# Reading a nanobody interface on a mycobacterial DUF732 protein

The target is a DUF732 domain-containing protein from Mycobacteriaceae, and the sequence used here may be just one domain of it.

Target sequence: MDKIKMLMTILAGAGVALWTAGVATADDYMFLDEVRQKVGAPISAEHALKLGHVACDAIRDGVNSGLSFGSARAKADEAVGWAQQDMGLSMSMPDGMFLVEAAEHQLC

Starting nanobody (VHH): QLQLVESGGGLVQAGGSMRLSCAASGSILLKVVGWHRQAPGKQRELVAAILLGKTNYDDSVKGRFTISRDNTKNTVYLQMNSLKVEDTAVYYCAFTSYSFSTAYYWGQGTQVTVSS

Structure prediction before any mutation:
Amino acid sequence: MDKIKMLMTILAGAGVALWTAGVATADDYMFLDEVRQKVGAPISAEHALKLGHVACDAIRDGVNSGLSFGSARAKADEAVGWAQQDMGLSMSMPDGMFLVEAAEHQLC
Amino acid sequence: QLQLVESGGGLVQAGGSMRLSCAASGSILLKVVGWHRQAPGKQRELVAAILLGKTNYDDSVKGRFTISRDNTKNTVYLQMNSLKVEDTAVYYCAFTSYSFSTAYYWGQGTQVTVSS
Repeated sequence: MDKIKMLMTILAGAGVALWTAGVATADDYMFLDEVRQKVGAPISAEHALKLGHVACDAIRDGVNSGLSFGSARAKADEAVGWAQQDMGLSMSMPDGMFLVEAAEHQLC
Repeated sequence: QLQLVESGGGLVQAGGSMRLSCAASGSILLKVVGWHRQAPGKQRELVAAILLGKTNYDDSVKGRFTISRDNTKNTVYLQMNSLKVEDTAVYYCAFTSYSFSTAYYWGQGTQVTVSS
């Protein structure tokens, strides 16, 4: 395990309330930065992270069920499309696909 | 910050074997980790890729090369057996897109030279 990761874990465990599991990690920050650059419609950090994890879960489930990596990616695009609709967002199909790409690069 | 560090390259006689290693400093659990190679005068080509235990190989290396992952060491390996002179190339570890069309993060590369 990287010493930097261990130190960050220890510091998070030092116990200020703002150190909760809800605090963005370095990967979260890189993901959100790529989303801000590529996704045209405004989206909150909270919604973007939820959709990013929807994408990652869909990739995992697809590959574990025997899909090719490309087919698993298509399932992630579809899953994000449904999830953003359920969240009441108005993301276009291209914006959803850019978000999944950002998750692929930074979050998954 | 993610880093990919290749090791294990060098000189080997045809018919021999060599193992390349790719150590990552961050999680690679849901990353497609690919080995690519670039022979003199050729374009970089994907050789093998792994995600969640599922593997994919270029036809030119099937049966001779094996990609694997050790989750406890956060490391991906390329075992190369029955090496041929045409396997001579710089081998790169990379994060590769799920479609295999591009790599978006590259290691520094390691030279593999197969002599006859």

The site is largely helical, taking in target residues from Cys56 to Arg73 and the end of the chain, Glu104 to Cys108. All three binding loops of the nanobody, CDR1, CDR2 and CDR3, face it. Numbering is sequential along each chain and follows no antibody scheme. Every structure and binding effect described here is computed, and none is measured.

## 1. Leu52 to His

Q: What happens when the binder's Leu52, in CDR2, becomes His?

A: The variant scores below the starting design, which remains the current lead. Leucine rests against target Arg60 and Val63, whereas the histidine variant cannot be placed reliably. A polar ring may be a poor substitute in this greasy contact.

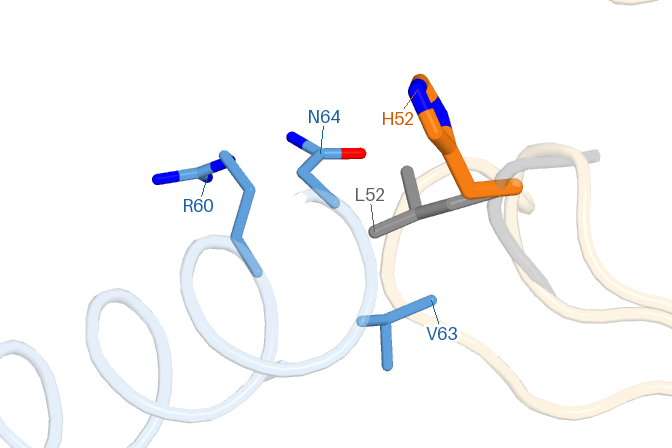
Leu52 to His, overlaid on the earlier pose near target Arg60, Val63 and Asn64, with the old side chain gray, the new one orange and target residues blue. These views use one predicted model apiece and draw its polar contacts as dashes; the text goes by what most predictions agree on, which may be fewer bonds.

## 2. Lys54 to Glu

Q: What does reversing a CDR2 charge, Lys54 to Glu, do?

A: Computed binding goes down. Lysine lies against target Val63 and Phe69, probably using its long hydrocarbon stem. Glutamate has less stem to offer, though its variant has no dependable bound model to confirm that explanation.

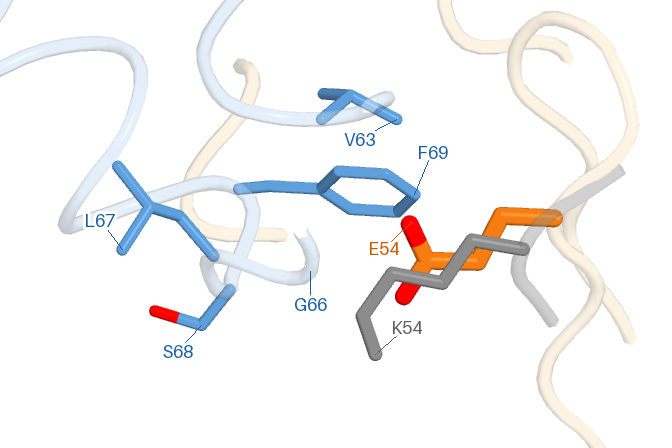
Lys54 to Glu beside target Val63, Leu67, Ser68 and Phe69.

## 3. Leu29 to Arg

Q: How does the design fare with Leu29 to Arg in CDR1?

A: It ranks far higher and becomes the current lead. Leucine has no consistent partner, while arginine forms a salt bridge with target Asp27. The binder's Leu30 also gains a hydrogen bond between its backbone and that of target Cys108, suggesting that the charge pair helps seat the loop.

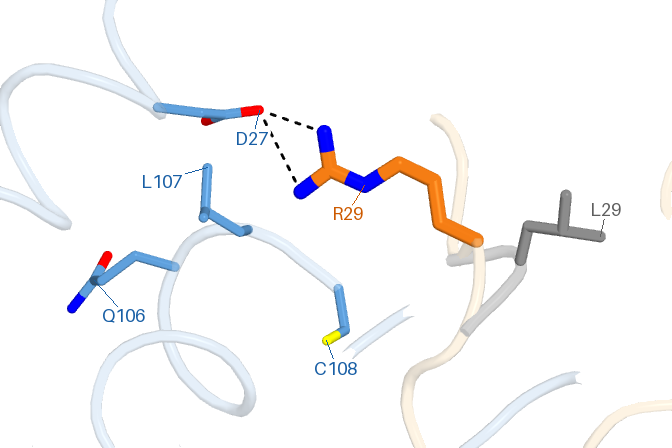
Leu29 to Arg with target Asp27, Gln106, Leu107 and Cys108.

## 4. Lys31 to Asn

Q: What follows from Lys31 to Asn, also in CDR1?

A: Predicted affinity is much lower, so lysine stays. It donates hydrogen bonds to the backbone of target Glu104 and His105, and asparagine keeps only the Glu104 link. A long, positive side chain likely suits the carbonyl oxygens exposed near a helix end.

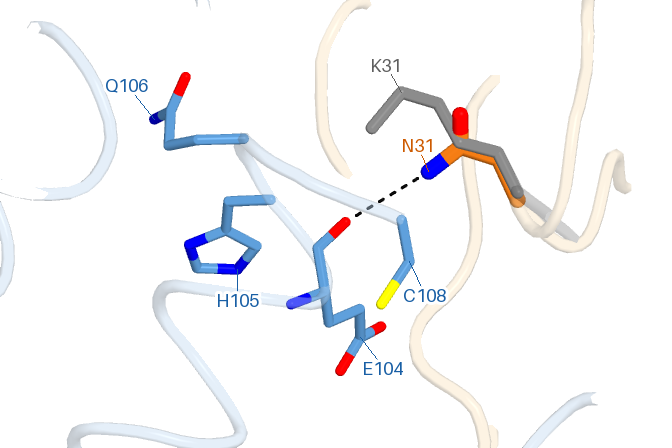
Lys31 to Asn near target Glu104 and His105.

## 5. Tyr98 to Leu

Q: In CDR3, what is the effect of Tyr98 to Leu?

A: The variant is predicted to bind more tightly, and the change is carried forward. Like tyrosine, leucine touches target Ile59, Arg73 and Glu104 and bonds to Glu104 through its own backbone. It also meets target Phe69, a contact that tyrosine has at the start but lacks after step 3. The smaller, branched side chain may fit this hollow more comfortably.

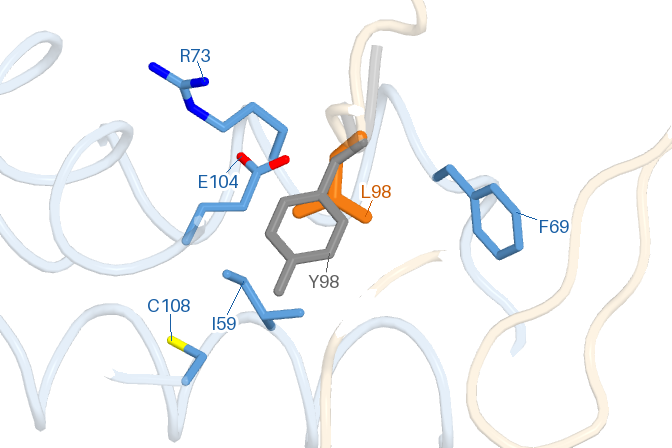
Tyr98 to Leu among target Ile59, Phe69, Arg73 and Glu104.

## 6. Arg29 to Trp

Q: Where does Arg29 to Trp, a large aromatic in CDR1, place the design?

A: It scores far below the current lead. Arginine pairs with target Asp27 and leans on Cys108, while tryptophan lies against target Arg60 instead. That contact apparently cannot replace the salt bridge.

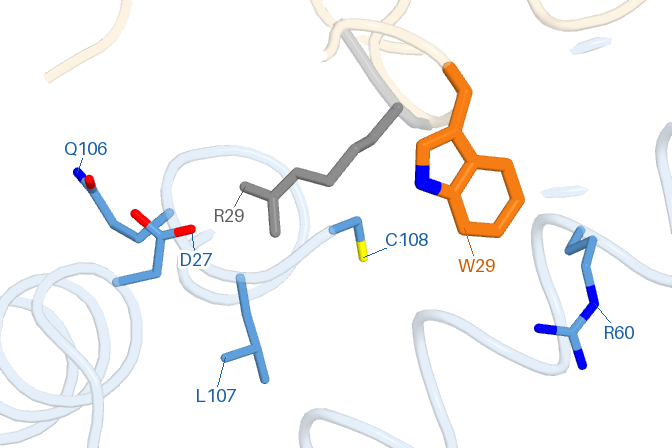
Arg29 to Trp with target Asp27, Arg60 and Cys108.

## 7. Arg29 to Asp

Q: What about the opposite charge, Arg29 to Asp?

A: This variant ranks lower, and arginine is retained. Aspartate gives up target Asp27 and Cys108 for a salt bridge with target Arg60. The new pairing may soften the loss, but salt bridges are evidently not interchangeable.

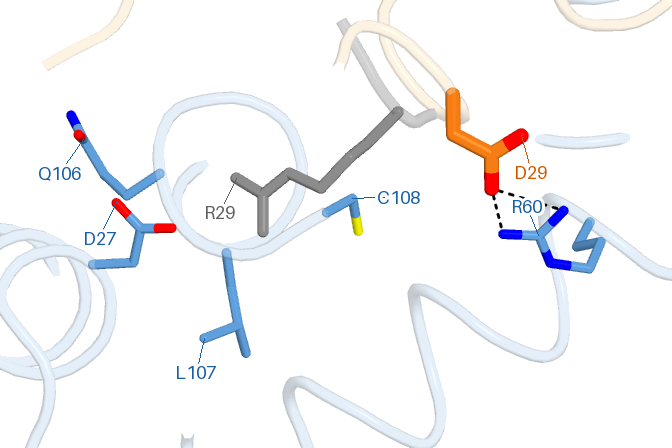
Arg29 to Asp with target Asp27, Arg60 and Cys108.

## 8. Thr96 to Tyr

Q: How does the binder respond to Thr96 to Tyr in CDR3?

A: Computed binding goes down sharply. Threonine only grazes target Glu104, and with tyrosine no trustworthy complex emerges. The bulky ring might disturb the loop, but the contacts do not reveal the cause.

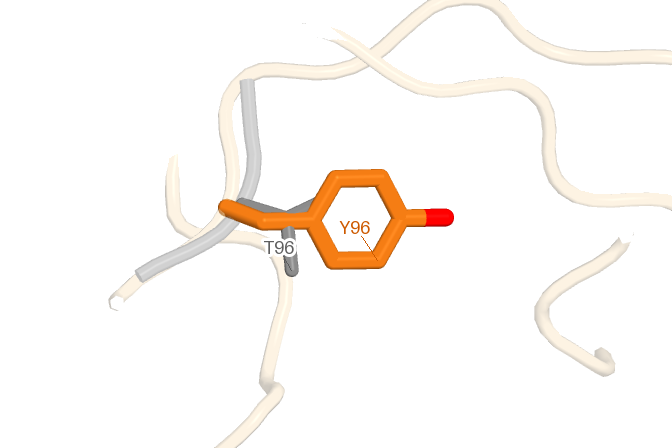
Thr96 to Tyr, with no target residue close enough to be drawn.

## 9. Tyr104 to Asp

Q: What comes of changing the binder's Tyr104 to Asp in CDR3?

A: The design is predicted to bind much more weakly. Tyrosine sits against target His105, and aspartate keeps that contact and adds a hydrogen bond. Elsewhere, binder Leu30 gains target Ile59, but binder Arg29 leaves target Cys108 and binder Lys54 leaves target Leu67 and Ser68. An extra hydrogen bond seems poor compensation for the missing ring and these shifts.

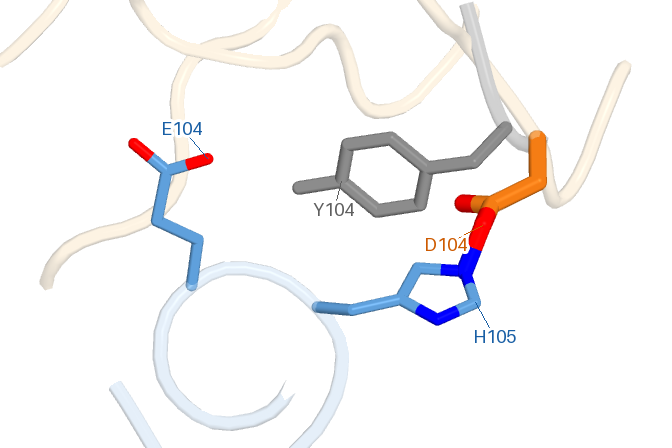
Binder Tyr104 to Asp beside target Glu104 and His105.

## 10. Leu52 to Gln

Q: Back in CDR2, how does Leu52 to Gln compare?

A: It scores below the current lead. Leucine's packing against target Arg60 and Val63 gives way to a faint brush with Val63 and Asn64. Binder Lys54 loses target Leu67 and Ser68, although binder Leu30 picks up target Ile59. Together with step 1, this suggests that position 52 prefers a nonpolar side chain.

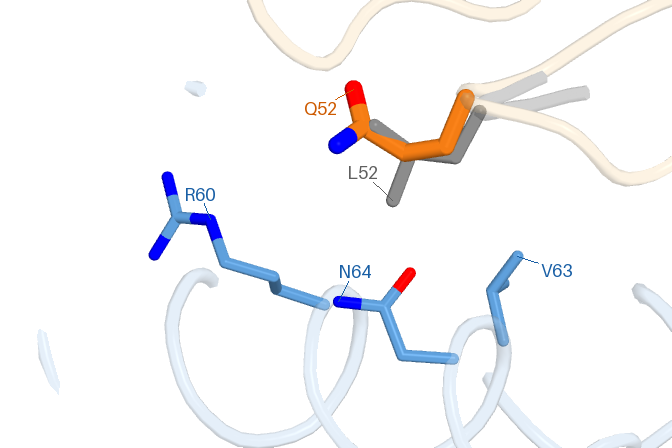
Leu52 to Gln near target Arg60, Val63 and Asn64.

## 11. Tyr104 to Thr

Q: What if the binder's Tyr104 becomes Thr?

A: Predicted affinity is far lower. Threonine still touches target His105, but binder Lys31 loses its bonds to the backbone of target Glu104 and His105. Binder Arg29 trades target Cys108 for a hydrogen bond to the Leu107 backbone, binder Asn56 reaches target Phe69, and binder Thr102 bonds to target Glu101. Since both replacements rearrange contacts in other loops, the tyrosine ring may help set the whole binder's position.

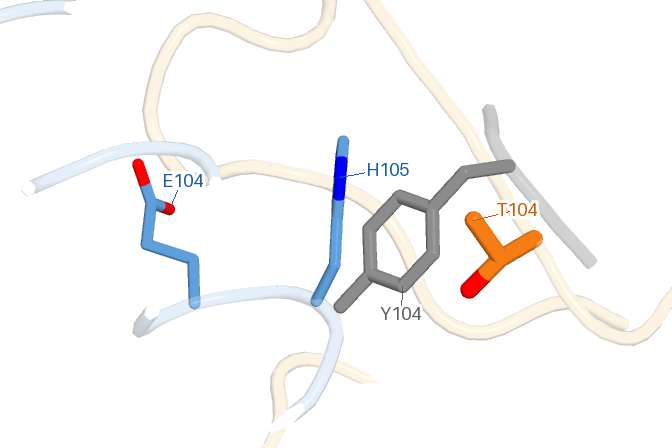
Binder Tyr104 to Thr beside target Glu104 and His105.

## 12. Leu98 to His

Q: What does Leu98 to His do in CDR3?

A: The variant ranks far lower. Histidine keeps target Ile59 and Glu104 and adds a hydrogen bond to the latter, but loses leucine's contacts with Phe69 and Arg73. Binder Lys31 also loses its bond to target Glu104. Nonpolar filling appears to matter more here than another polar link.

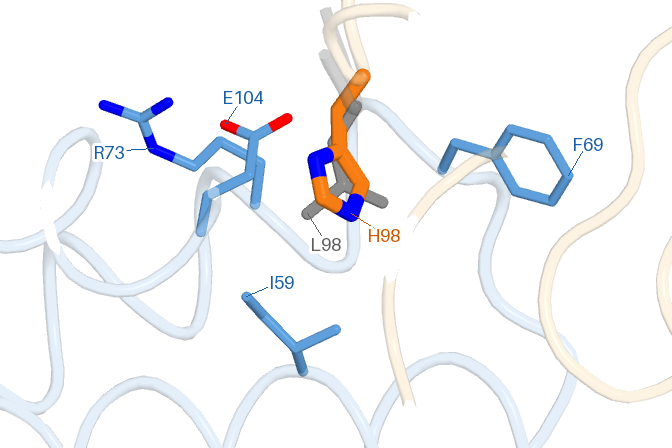
Leu98 to His among target Ile59, Phe69, Arg73 and Glu104.

## 13. Arg29 to His

Q: How does Arg29 to His in CDR1 turn out?

A: Computed binding goes down steeply. The contacts with target Asp27 and Cys108 vanish, and nothing lasting replaces them. Histidine is shorter and mostly uncharged at neutral pH, so it probably lacks both the reach and the charge for Asp27.

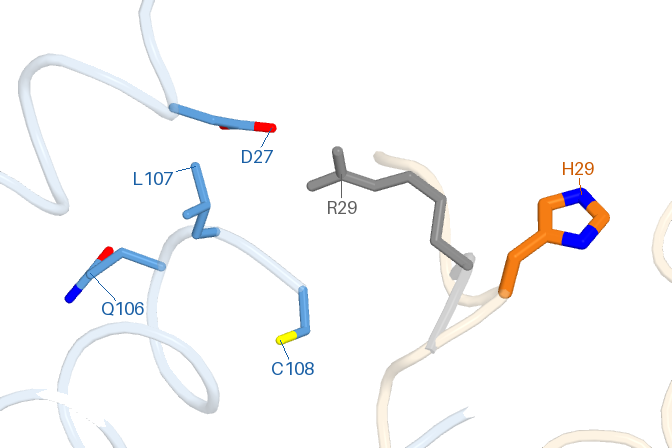
Arg29 to His with target Asp27, Gln106, Leu107 and Cys108.

## 14. Val32 to Leu

Q: What is the result of Val32 to Leu in CDR1?

A: The variant scores above the current lead and takes its place. Both side chains touch target Phe69, but now binder Asn56 meets that ring too, and binder Leu98 gains a hydrogen bond from its backbone to that of target Gly70. The extra carbon may settle the binder more snugly around Phe69.

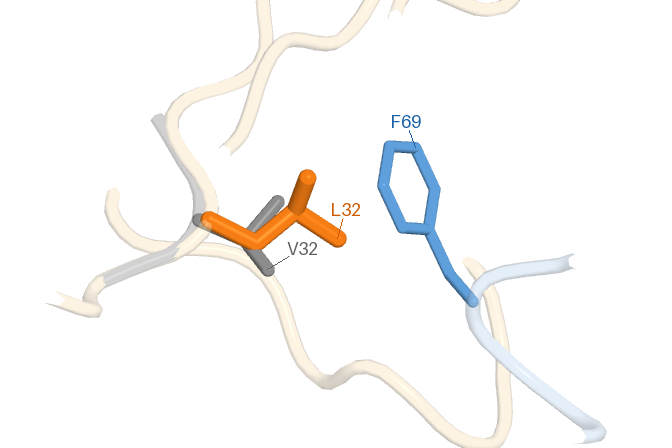
Val32 to Leu next to target Phe69.

## 15. Leu30 to Pro

Q: In the same loop, what does Leu30 to Pro bring?

A: Predicted affinity is much lower. Leucine nestles against target Cys56, Arg60 and Cys108 and shares a backbone hydrogen bond with Cys108, whereas proline merely skims Cys108. Binder Arg29 gains target Leu107, but binder Lys31, Leu51 and Leu98 lose their links to target Glu104, Val63 and Gly70, respectively. Proline has no backbone NH and restricts loop shape, which could explain such widespread losses.

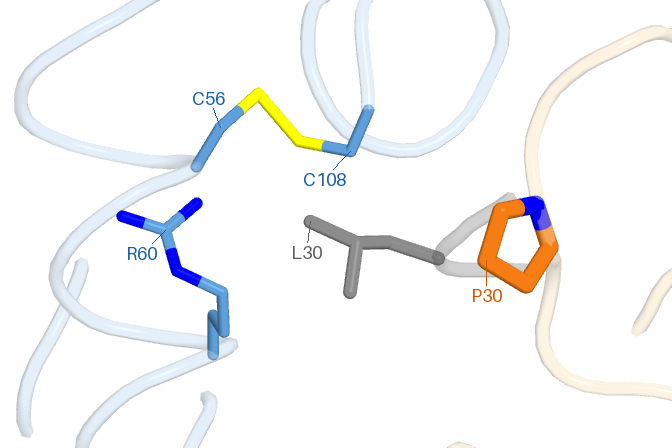
Leu30 to Pro with target Cys56, Arg60 and Cys108.

## 16. Leu98 to Phe

Q: Where does Leu98 to Phe in CDR3 rank?

A: It ranks lower, so leucine stays. Phenylalanine keeps target Ile59, Phe69, Arg73 and Glu104, and binder Tyr104 gains contact with target Glu104, but the backbone bond to target Gly70 is lost. As with tyrosine, a ring may fit less easily than leucine.

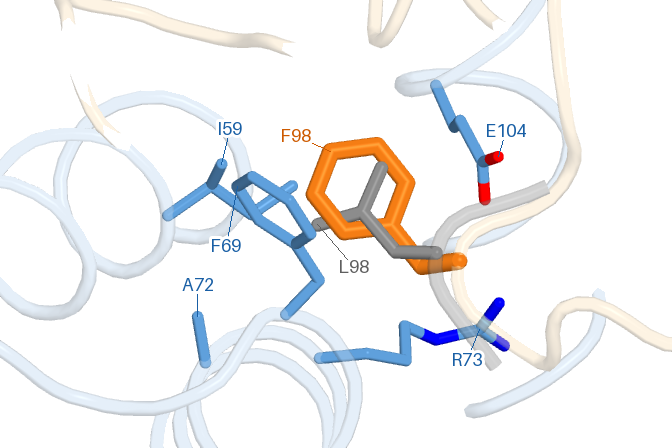
Leu98 to Phe among target Ile59, Phe69, Ala72, Arg73 and Glu104.

## 17. Lys31 to Glu

Q: What happens with Lys31 to Glu in CDR1?

A: The design is predicted to bind far more weakly. Lysine bonds to the backbone of target Glu104 and His105, while the glutamate variant's placement is uncertain. A carboxylate cannot donate those hydrogen bonds and would likely repel the carbonyl oxygens.

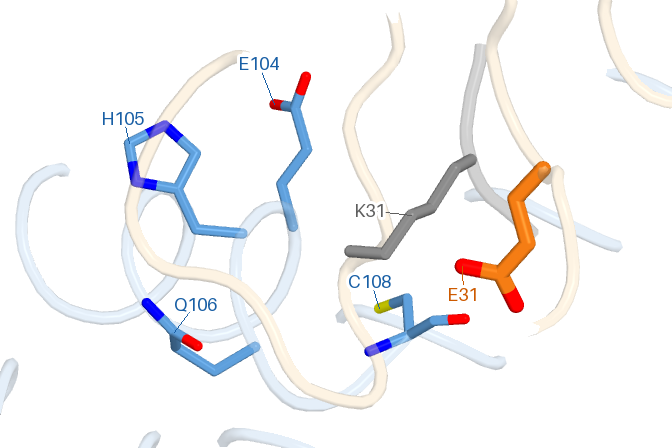
Lys31 to Glu, overlaid on the earlier pose near target Glu104 and His105.

## 18. Leu32 to Arg

Q: How does Leu32 to Arg in CDR1 affect the design?

A: It scores far below the current lead, which is kept. Leucine rests on target Phe69, and the arginine variant yields no convincing bound arrangement. A long, charged side chain is probably hard to bury where valine and leucine both fit.

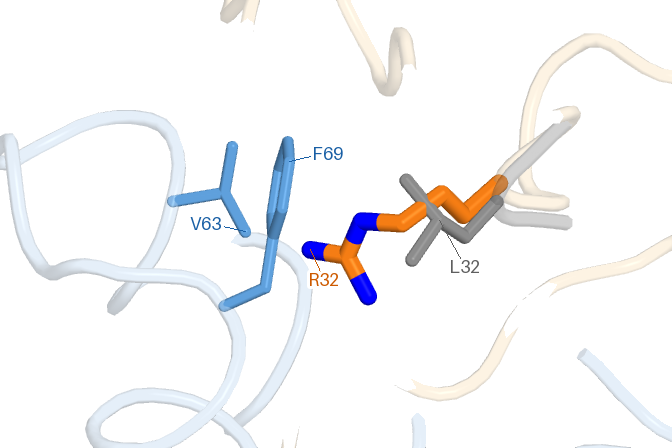
Leu32 to Arg, overlaid on the earlier pose near target Val63 and Phe69.

## The highest-ranked design

The best design combines Leu29 to Arg, Val32 to Leu and Tyr98 to Leu. It ranks far higher than the start, and its interface is predicted with confidence.

Final sequence: QLQLVESGGGLVQAGGSMRLSCAASGSIRLKLVGWHRQAPGKQRELVAAILLGKTNYDDSVKGRFTISRDNTKNTVYLQMNSLKVEDTAVYYCAFTSLSFSTAYYWGQGTQVTVSS

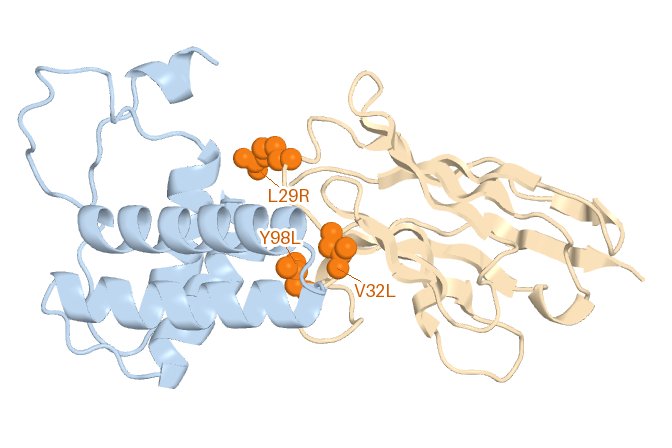
The whole final complex, with the target pale blue, the binder pale orange and side chains that differ from the start as orange spheres.

## What this target wants from a binder

The predictions favor a nonpolar center around target Ile59, Val63 and Phe69. Leucine is the preferred side chain among those tried at binder positions 32, 52 and 98, with binder Leu51, Lys54 and Asn56 covering more of that patch.

Nearby, they favor specific partners. Binder Arg29 reaches target Asp27, binder Leu30 holds target Cys108 through packing and a backbone bond, and binder Lys31 donates to the backbone of target Glu104 and His105. The ring of binder Tyr104 rests against target His105.

They disfavor polar or charged replacements for the central leucines, acids at binder positions 29, 31 and 54, proline at 30, tyrosine at 96, rings at 29 and 98, and shorter side chains at 31 and 104. A new hydrogen bond or salt bridge is best judged by what it displaces across the whole modelled interface.